An arginine on one helix of the Weissella dithiol-disulfide isomerase was the most distinctive residue of this site: in the starting model, three acidic side chains of an antibody Fv converged on it. All structures and binding effects here were computed by evaluating modelled interfaces, and none was measured.

Target: MLEVYHFVTPLSAESIASEEMIMSYFEEMNQFVSYKLIPIVTMQSVRDTYHELKRNYKNIDYATVANNLSQLVLDTKAVQSQGRKAARAFYFKMQTQLLANKTYSKNLVLSTIAELNLDENIFLEDYNTLSTLNALRDDQNIAANMGIVTYPTMVVYNSTENRYAFQTTDFSSQGLAHVFNSSMSQKTTNASLHLVNYEESTN

Starting Fv: VH: QVQLQQSGGGSVKPGGSLKLSCSASGFTVDAAFMSWVRQTPEKRLEWVASMLNDVLITYPDTVKGRFTISRDTVKNIVYLQMSSLRSEDTAMYYCVRDGPIGFYWGQGTTVTVSS VL: DVLLTQTPLSLPVSLGEQASISCRSSQSFRRNKKSLAVEWYLQKPGQSPKLLIYKTSNRDSGVPDRFSGSGSGTDFTLKISRVEAEDLGIYYCFQDVAFPLTFGGGTKLEIK

Here is the predicted structure of the unmutated complex.
């Protein structure tokens, strides 16, 4: 009934906090939602991640950070063929390990898949396909079409009763309550909400 | 030392094609966002393509479907394939590398599209 | 799209005077943290653009301290406290927070 699009950037403390805040809010919510976590890599996000890691660790290389972020979002999409919940678990676990200064490697990816009890063969068949690459590029297009310029950002759409989407960057309990109540009630927006038309490109 | 050496510009008629080259040294082209930015005769700067390896590739609507960014990681070269060229594509084309704080620019290559 | 509007488009100045260039964005760059990402580039005659200021207010290595950047929300400013002949050229503001990447229209700093 409610569709939630949560745009984040990888290895961002603000994005990770927003992921935790919304999952905690869903545990208290009486309504099931379709939750889509959408990791996006931007030039600014690569720079922000580089500078944050360099503050905490020695010998951080910019090119390595850029490659790891692009590979992380691609590998997460490859896991998504096993379900969006599997992809979120993989993405969160990978971020935790990378922030603890583990090296991004195929061994780390496969061990993470094994620890999450996910299918390694499905991952290996999917990560190197045009279908997976197109799914990642569709995410970039969704963010662009919705005009997402701040990360993290959440968009809520009520597909059964609403021609409007509601957008927020406020992930506090009050901010989440406001955007979800507005989405369910279909009342007019305030200055913190934006009208966004959503069009599903594939099923 | 990071260096970007550009080549491949010239004059073409409307509807024509050109392929610009950007040879990189001091870093590998698959290890950074690589972009093309053009400067019009009016001195406006316009972004026309970006890539981070073969995964993250984006274009503005003005060139989407006509321009293709690509790379050769063996030769360490970034390309811009331009087709269906129009007079408004006349510009100085810069290859740029995204670094930790900002862009590092190549020397520029002139493209002229005229009858 | 994030549009950047620079003013003035032409800034005639005498050597030793202060110069001020404005860049206004169509959308805010603010986050929960107060970090913003507007860059300033200078293109001297016959040269490629070169970074002056990153993250709104940080000078690149080798940039004289007479250059300063500031701003918040949608309004950003580049100031030159005492213009020297080597400062002449076209100044651009830039954002890479969102695709499409966008530049300001440019401000030509020139002698009166």
């Amino acid at each position: 009934m409610l569709e939630v699009y949560h745009f984040v950037t990888p290895l961002s403390a603000e994005s990770i906090a927003s992921e935790e805040m919304i999952m905690s809010y869903f545990e208290e919510m009486n309504q099931f939602v379709s939750y889509k976590l959408i990791p996006i890599v931007t030039m600014q996000s690569v720079r922000d991640t580089y500078h944050e890691l360099k503050r905490n660790y020695k010998n951080i290389d910019y090119a390595t950070v850029a490659n790891n972020l692009s590979q992380l979002v691609l590998d997460t999409k490859a896991v998504q063929s096993q379900g969006r919940k599997a992809a979120r678990a993989f993405y969160f676990k990978m971020q935790t390990q990378l922030l603890a200064n583990k090296t991004y490697s195929k061994n780390l990816v496969l061990s993470t898949i094994a620890e999450l009890n996910l299918d390694e063969n499905i991952f290996l068949e999917d990560y190197n396909t045009l279908s997976t690459l197109n799914a990642l590029r569709d995410d970039q297009n969704i963010a662009a079409n919705m005009g997402i310029v701040t990360y993290p950002t959440m968009v809520v759409y009520n597909s059964t009763e609403n021609r409007y989407a509601f957008q927020t960057t406020d992930f506090s309990s009050q901010g989440l309550a406001h955007v979800f109540n507005s989405s369910m009630s279909q009342k007019t927006t305030n200055a913190s909400l934006h009208l966004v038309n959503y069009e599903e490109s594939t099923n | 030392q990071v260096q970007l050496q550009q080549s491949g510009g010239g004059s073409v008629k409307p509807g024509g094609s050109l392929k610009l080259s950007c040879s990189a040294s001091g870093f590998t082209v698959d290890a950074a966002f690589m972009s093309w930015v053009r400067q019009t005769p009016e001195k406006r700067l316009e972004w026309v393509a970006s890539m981070l390896n073969d995964v993250l590739i984006t274009y503005p609507d003005t060139v989407k479907g006509r321009f293709t960014i690509s790379r050769d990681t063996v030769k360490n070269i970034v390309y811009l394939q331009m087709s269906s060229l129009r007079s408004e594509d006349t510009a100085m084309y810069y290859c740029v590398r995204d670094g930790p704080i900002g862009f590092y620019w190549g020397q520029g290559t002139t493209v002229t599209v005229s009858s | 799209d994030v549009l950047l509007t620079q003013t003035p488009l032409s800034l005639p100045v005498s050597l030793g005077e202060q110069a001020s260039i404005s860049c206004r964005s169509s959308q805010s760059f603010r986050r929960n943290k107060k970090s913003l990402a507007v860059e300033w580039y200078l293109q001297k005659p016959g040269q490629s653009p070169k970074l002056l200021i990153y993250k709104t207010s940080n000078r690149d290595s080798g940039v004289p301290d007479r250059f300063s950047g500031s701003g918040s929300g949608t309004d950003f400013t580049l100031k030159i406290s005492r213009v020297e002949a080597e400062d002449l050229g076209i100044y651009y503001c830039f954002q890479d927070v969102a695709f499409p990447l966008t530049f300001g229209g440019g401000t030509k700093l020139e002698i009166k």

HC and LC mark the binder's heavy and light chains, each numbered sequentially rather than by an antibody scheme. Residues without a prefix belong to the target. The arginine was Arg47, paired with HC Asp98, LC Glu39 and LC Asp96, and nearby Met43 packed against both chains. Each mutant was compared with the reference, the best design up to that point.

## Mutant 1: LC R31N

The CDR-L1 swap LC R31N was predicted to be beneficial. The contacts did not explain why: neither the arginine nor the smaller, uncharged asparagine held a steady contact with the target, and LC Ala37 lost its packing against Gln44. This mutant became the reference.

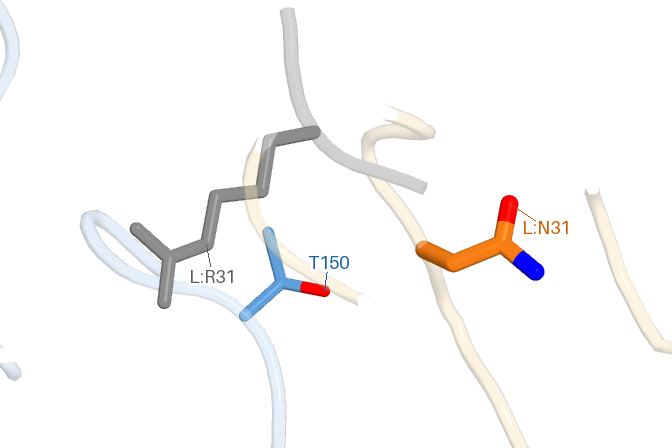
LC R31N near Thr150, with the old binder overlaid on the new pose, the old side chain in gray, the new one in orange and the target in blue. Here and below, any dashes link polar atoms that lie close in one sampled model; the description keeps to bonds found in a majority of the models.

## Mutant 2: HC D98Y

HC D98Y, in CDR-H3, was predicted to be strongly deleterious. The aspartate had packed against Met43, formed a salt bridge with Arg47 and hydrogen-bonded to Tyr62. Tyrosine removed the charge and added a bulky ring, either of which could have disrupted that arrangement, but no reliable pose emerged to show how. The reference stayed.

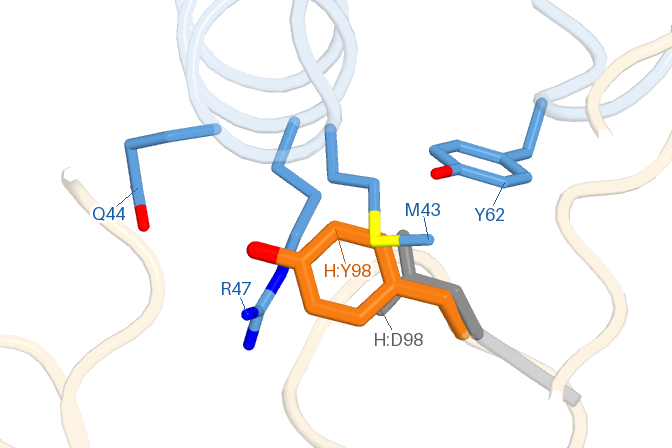
HC D98Y with target residues Met43, Gln44, Arg47 and Tyr62.

## Mutant 3: LC F99I

A strongly deleterious effect was predicted for LC F99I, and it was dropped. The CDR-L3 phenylalanine had only grazed Gln140 and Ala144, too little to account for the loss, and the isoleucine mutant could not be placed with confidence. The ring may have supported the loop in a way a branched aliphatic side chain could not.

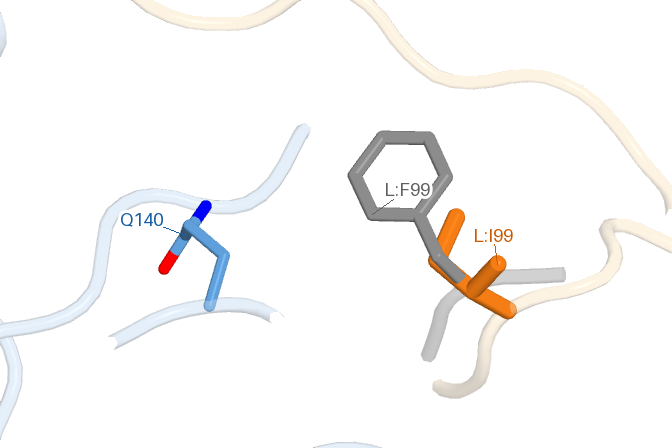
LC F99I beside the target's Gln140.

## Mutant 4: HC A31S, HC S35N and LC S35D

Together, HC A31S, HC S35N and LC S35D were predicted to be neutral. HC Ser31 packed against Ala63 as the alanine had, HC position 35 still just brushed Met43, and LC position 35 had no stable contact either way. Elsewhere, LC Lys33 gained packing against Glu14 and LC Phe99 against Met43. The added polar groups apparently found no partners on the target, and none of the swaps was kept.

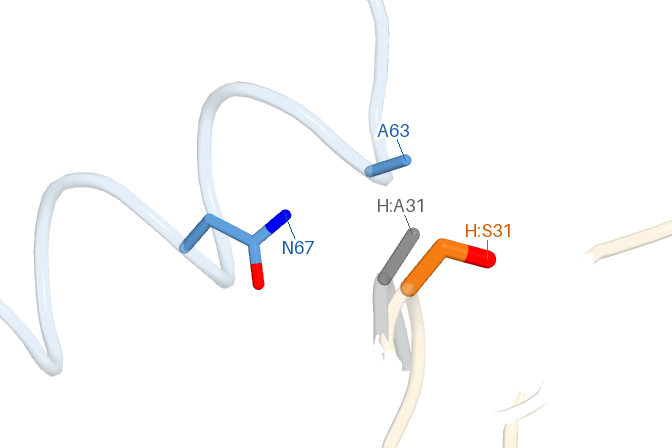
HC A31S, one of the three swaps, with target residues Ala63 and Asn67.

## Mutant 5: HC V55A

Trimming CDR-H2 with HC V55A was predicted to be beneficial. The valine had packed against Ser70 and Leu74, with a backbone hydrogen bond to Arg137. The pose shifted, and the alanine lay against Leu133 and Leu136 instead.

HC Asn53 gained packing against Leu74, HC Asp54 against Leu133 and LC Lys33 against Glu14. In exchange, HC Leu52 left Ala66, HC Ile57 left Arg137, and HC Asn53 lost a hydrogen bond to Asn67. The smaller side chain plausibly let the loop settle better against the leucine patch. This became the new reference.

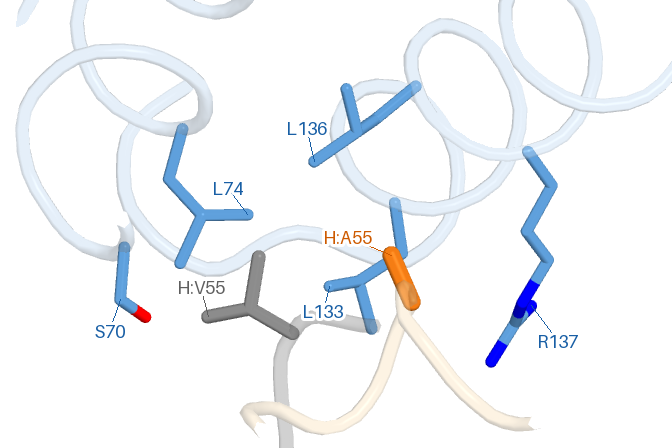
HC V55A among target residues Ser70, Leu74, Leu133, Leu136 and Arg137.

## Mutant 6: HC D98V

HC D98V was predicted to be strongly deleterious and was discarded. Valine still packed against Met43 but could form neither the Arg47 salt bridge nor the Tyr62 hydrogen bond. HC Ile101 picked up His51, while CDR-H2 lost packing against Ser70, Leu74 and Leu133. Hydrophobic contact alone seemed a poor substitute for the carboxylate.

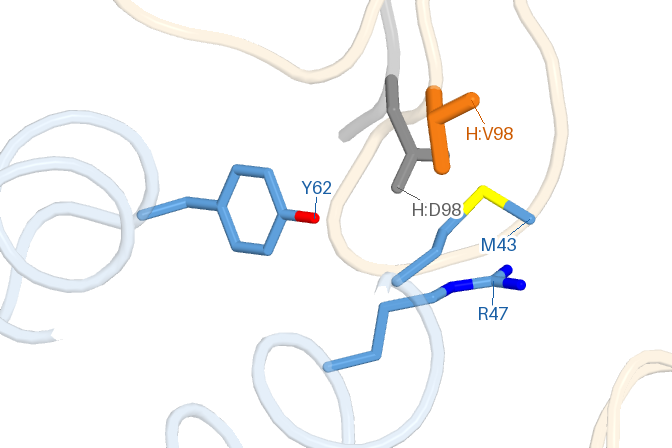
HC D98V with the target's Met43, Arg47 and Tyr62.

## Mutant 7: HC D98E

The charge-preserving swap HC D98E was predicted to be strongly deleterious, leaving the reference unchanged. Glutamate kept the salt bridge and packed against both Met43 and Arg47, but the Tyr62 hydrogen bond disappeared, as did LC Lys34's packing against Thr150. Charge was therefore not enough. The extra methylene probably placed the carboxylate less well in a tight space.

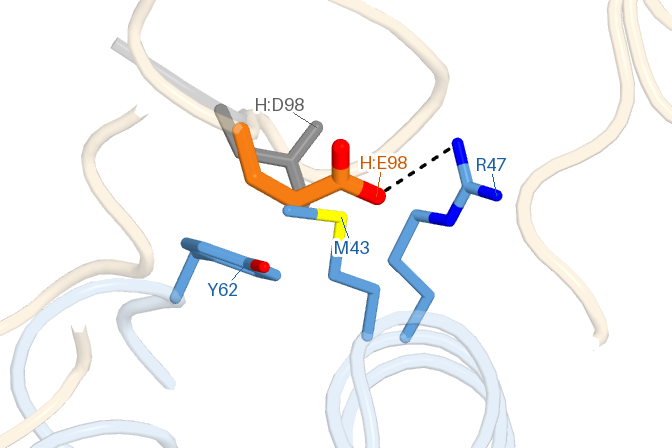
HC D98E alongside target residues Met43, Arg47 and Tyr62.

## Mutant 8: HC F33Y, LC R30L and LC L101M

The combination of HC F33Y, LC R30L and LC L101M was predicted to be beneficial. In CDR-H1, HC Tyr33 kept the phenylalanine's packing against Thr42, Met43 and Val46, and added a hydrogen bond to the Val41 backbone plus a backbone-mediated one with Tyr62. LC Leu30 grazed Val149, where the arginine had held no steady contact, and LC Met101 packed against Met43 like the leucine before it. HC Asp98 lost its Tyr62 hydrogen bond, and LC Lys33 its packing against Glu14.

A tyrosine hydroxyl can satisfy an exposed backbone group without sacrificing ring packing, which offered one plausible explanation. No swap was tested alone, however, so none could take the credit. All three entered the reference.

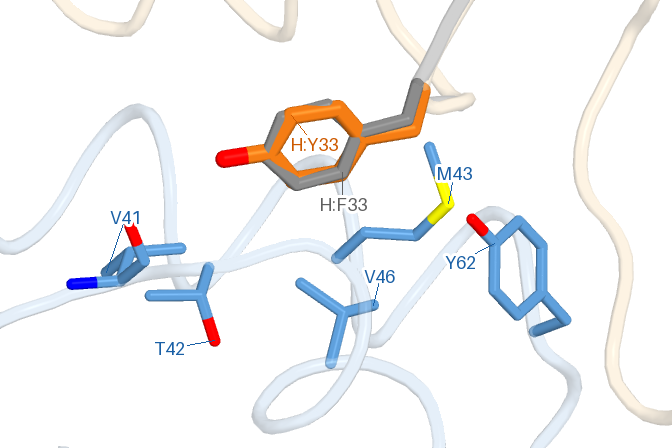
HC F33Y, one of the three swaps, with target residues Val41, Thr42, Met43, Val46 and Tyr62.

## Mutant 9: HC D98V on the updated reference

In this background, HC D98V was again predicted to be strongly deleterious and was rejected. Packing against Met43 survived, but the Arg47 salt bridge went, along with both new HC Tyr33 hydrogen bonds and HC Leu52's contact with Ser70. Since the aspartate no longer bonded to Tyr62 in this reference, its value seemed to lie in pairing with Arg47 at the proper distance.

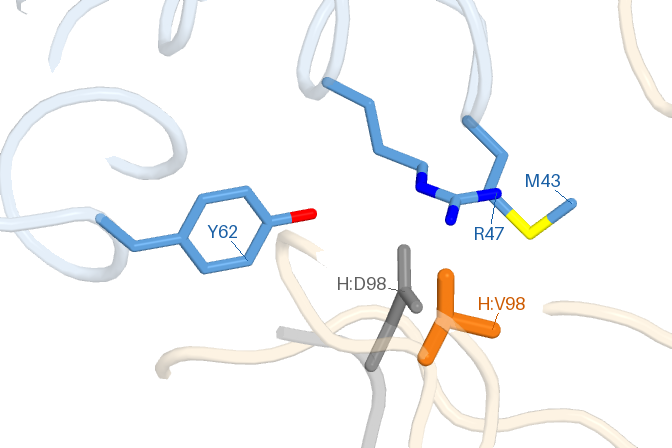
HC D98V in the updated background, with the target's Met43, Arg47 and Tyr62.

## Mutant 10: HC S50E, HC D54V and HC G102S

For HC S50E, HC D54V and HC G102S together, the prediction was strongly deleterious. HC Asp54 had packed against Leu133 and made a backbone hydrogen bond with Arg137, while HC Ser50 and HC Gly102 had lightly touched Met43 and Arg47, respectively. The mutant gave no trustworthy pose, and blame could not be assigned to any one swap. The reference stood.

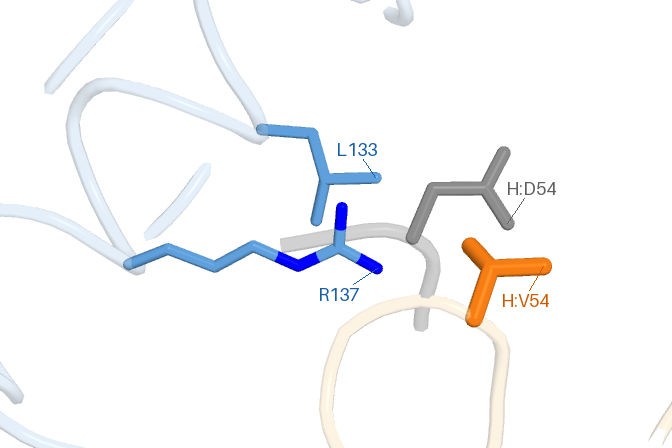
HC D54V, one of the three swaps, near target residues Leu133 and Arg137.

## Mutant 11: HC S50I

On its own, HC S50I was predicted to be strongly deleterious and was not kept. The CDR-H2 serine had made only marginal contact with Met43, and isoleucine left the pose uncertain. Both mutants that enlarged this residue fared badly, suggesting limited room, although only this one isolated the position.

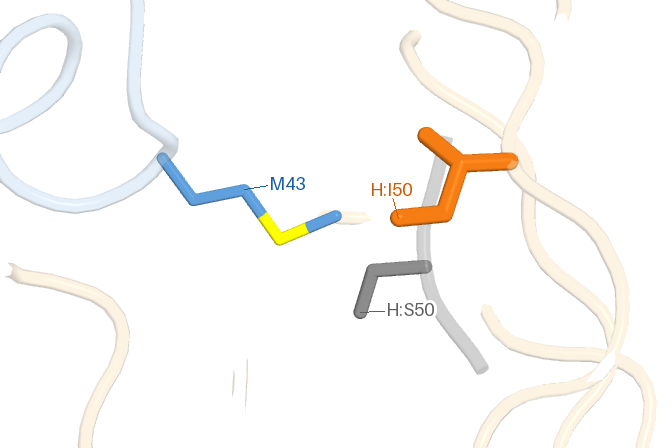
HC S50I next to the target's Met43.

## Mutant 12: HC A31T

HC A31T was predicted to be neutral, so the alanine stayed. Threonine packed against Ala63 just as alanine and serine had. This CDR-H1 position appeared to accept small side chains without rewarding a hydroxyl.

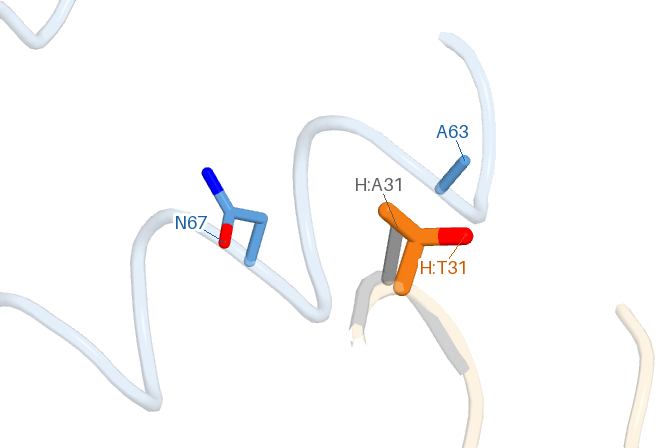
HC A31T with target residues Ala63 and Asn67.

## Mutant 13: LC F99N

A deleterious effect was predicted for LC F99N, which was set aside. Neither side chain touched the target consistently. HC Tyr33 lost its backbone hydrogen bond with Tyr62, while HC Asp98 gained packing against Arg47 and LC Lys34 a salt bridge with Asp48. With both isoleucine and asparagine doing worse, an indirect, structural role for the phenylalanine seemed likely.

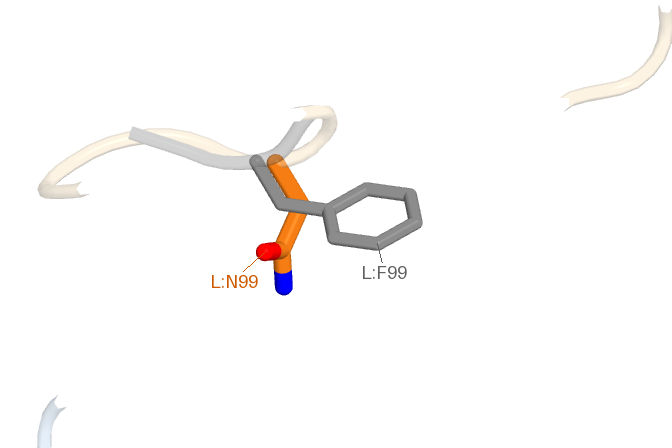
LC F99N, with no target residue close enough to be drawn.

## Mutant 14: LC V97L

LC V97L, in CDR-L3, was predicted to be neutral and was not adopted. Both side chains only skimmed Gln44, so the longer one apparently found nothing more to pack against. LC Lys33 regained its contact with Glu14.

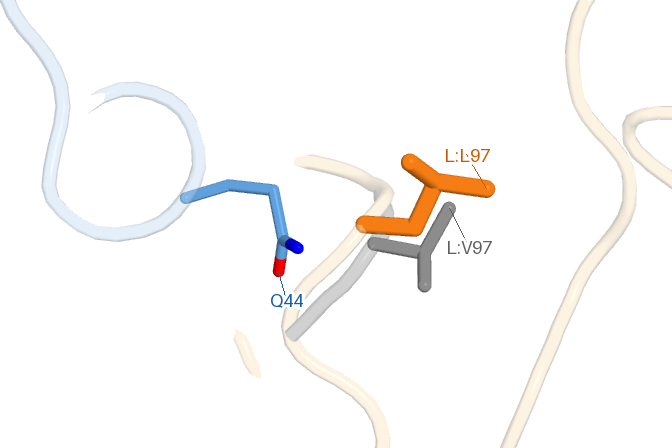
LC V97L beside the target's Gln44.

## The overall picture

The best design was mutant 8, carrying HC F33Y, HC V55A, LC R30L, LC R31N and LC L101M. It was predicted to be far better than the start, with a confidently modelled interface.

Final Fv: VH: QVQLQQSGGGSVKPGGSLKLSCSASGFTVDAAYMSWVRQTPEKRLEWVASMLNDALITYPDTVKGRFTISRDTVKNIVYLQMSSLRSEDTAMYYCVRDGPIGFYWGQGTTVTVSS VL: DVLLTQTPLSLPVSLGEQASISCRSSQSFLNNKKSLAVEWYLQKPGQSPKLLIYKTSNRDSGVPDRFSGSGSGTDFTLKISRVEAEDLGIYYCFQDVAFPMTFGGGTKLEIK

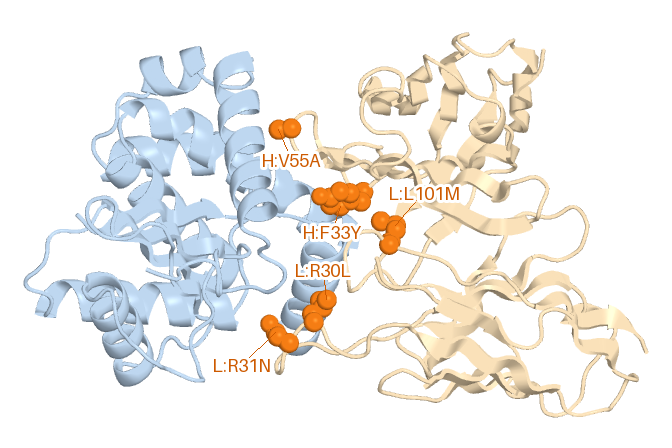
The final complex, with the target in pale blue, the binder in pale orange and side chains that differ from the start as orange spheres.

The predictions favored an acidic cluster around Arg47, with aspartate specifically at HC 98, joined by LC Glu39 and LC Asp96. Met43 was covered by hydrophobic side chains from HC Tyr33, HC Phe103 and LC Met101, with the tyrosine also bonding to the Val41 backbone. Against Leu133 and Leu136, alanine was preferred to valine at HC 55, beside the packing of HC Leu56. HC Pro100 lay against Tyr50 and Tyr62. In the final model, polar CDR-L1 residues added further contacts, LC Asn31 hydrogen-bonding to Thr150 and LC Lys33 pairing with Glu14.

The predictions argued against lengthening or neutralizing HC Asp98, putting bulk at HC 50, or removing the ring of LC Phe99, even though those last two positions had little direct contact with the target.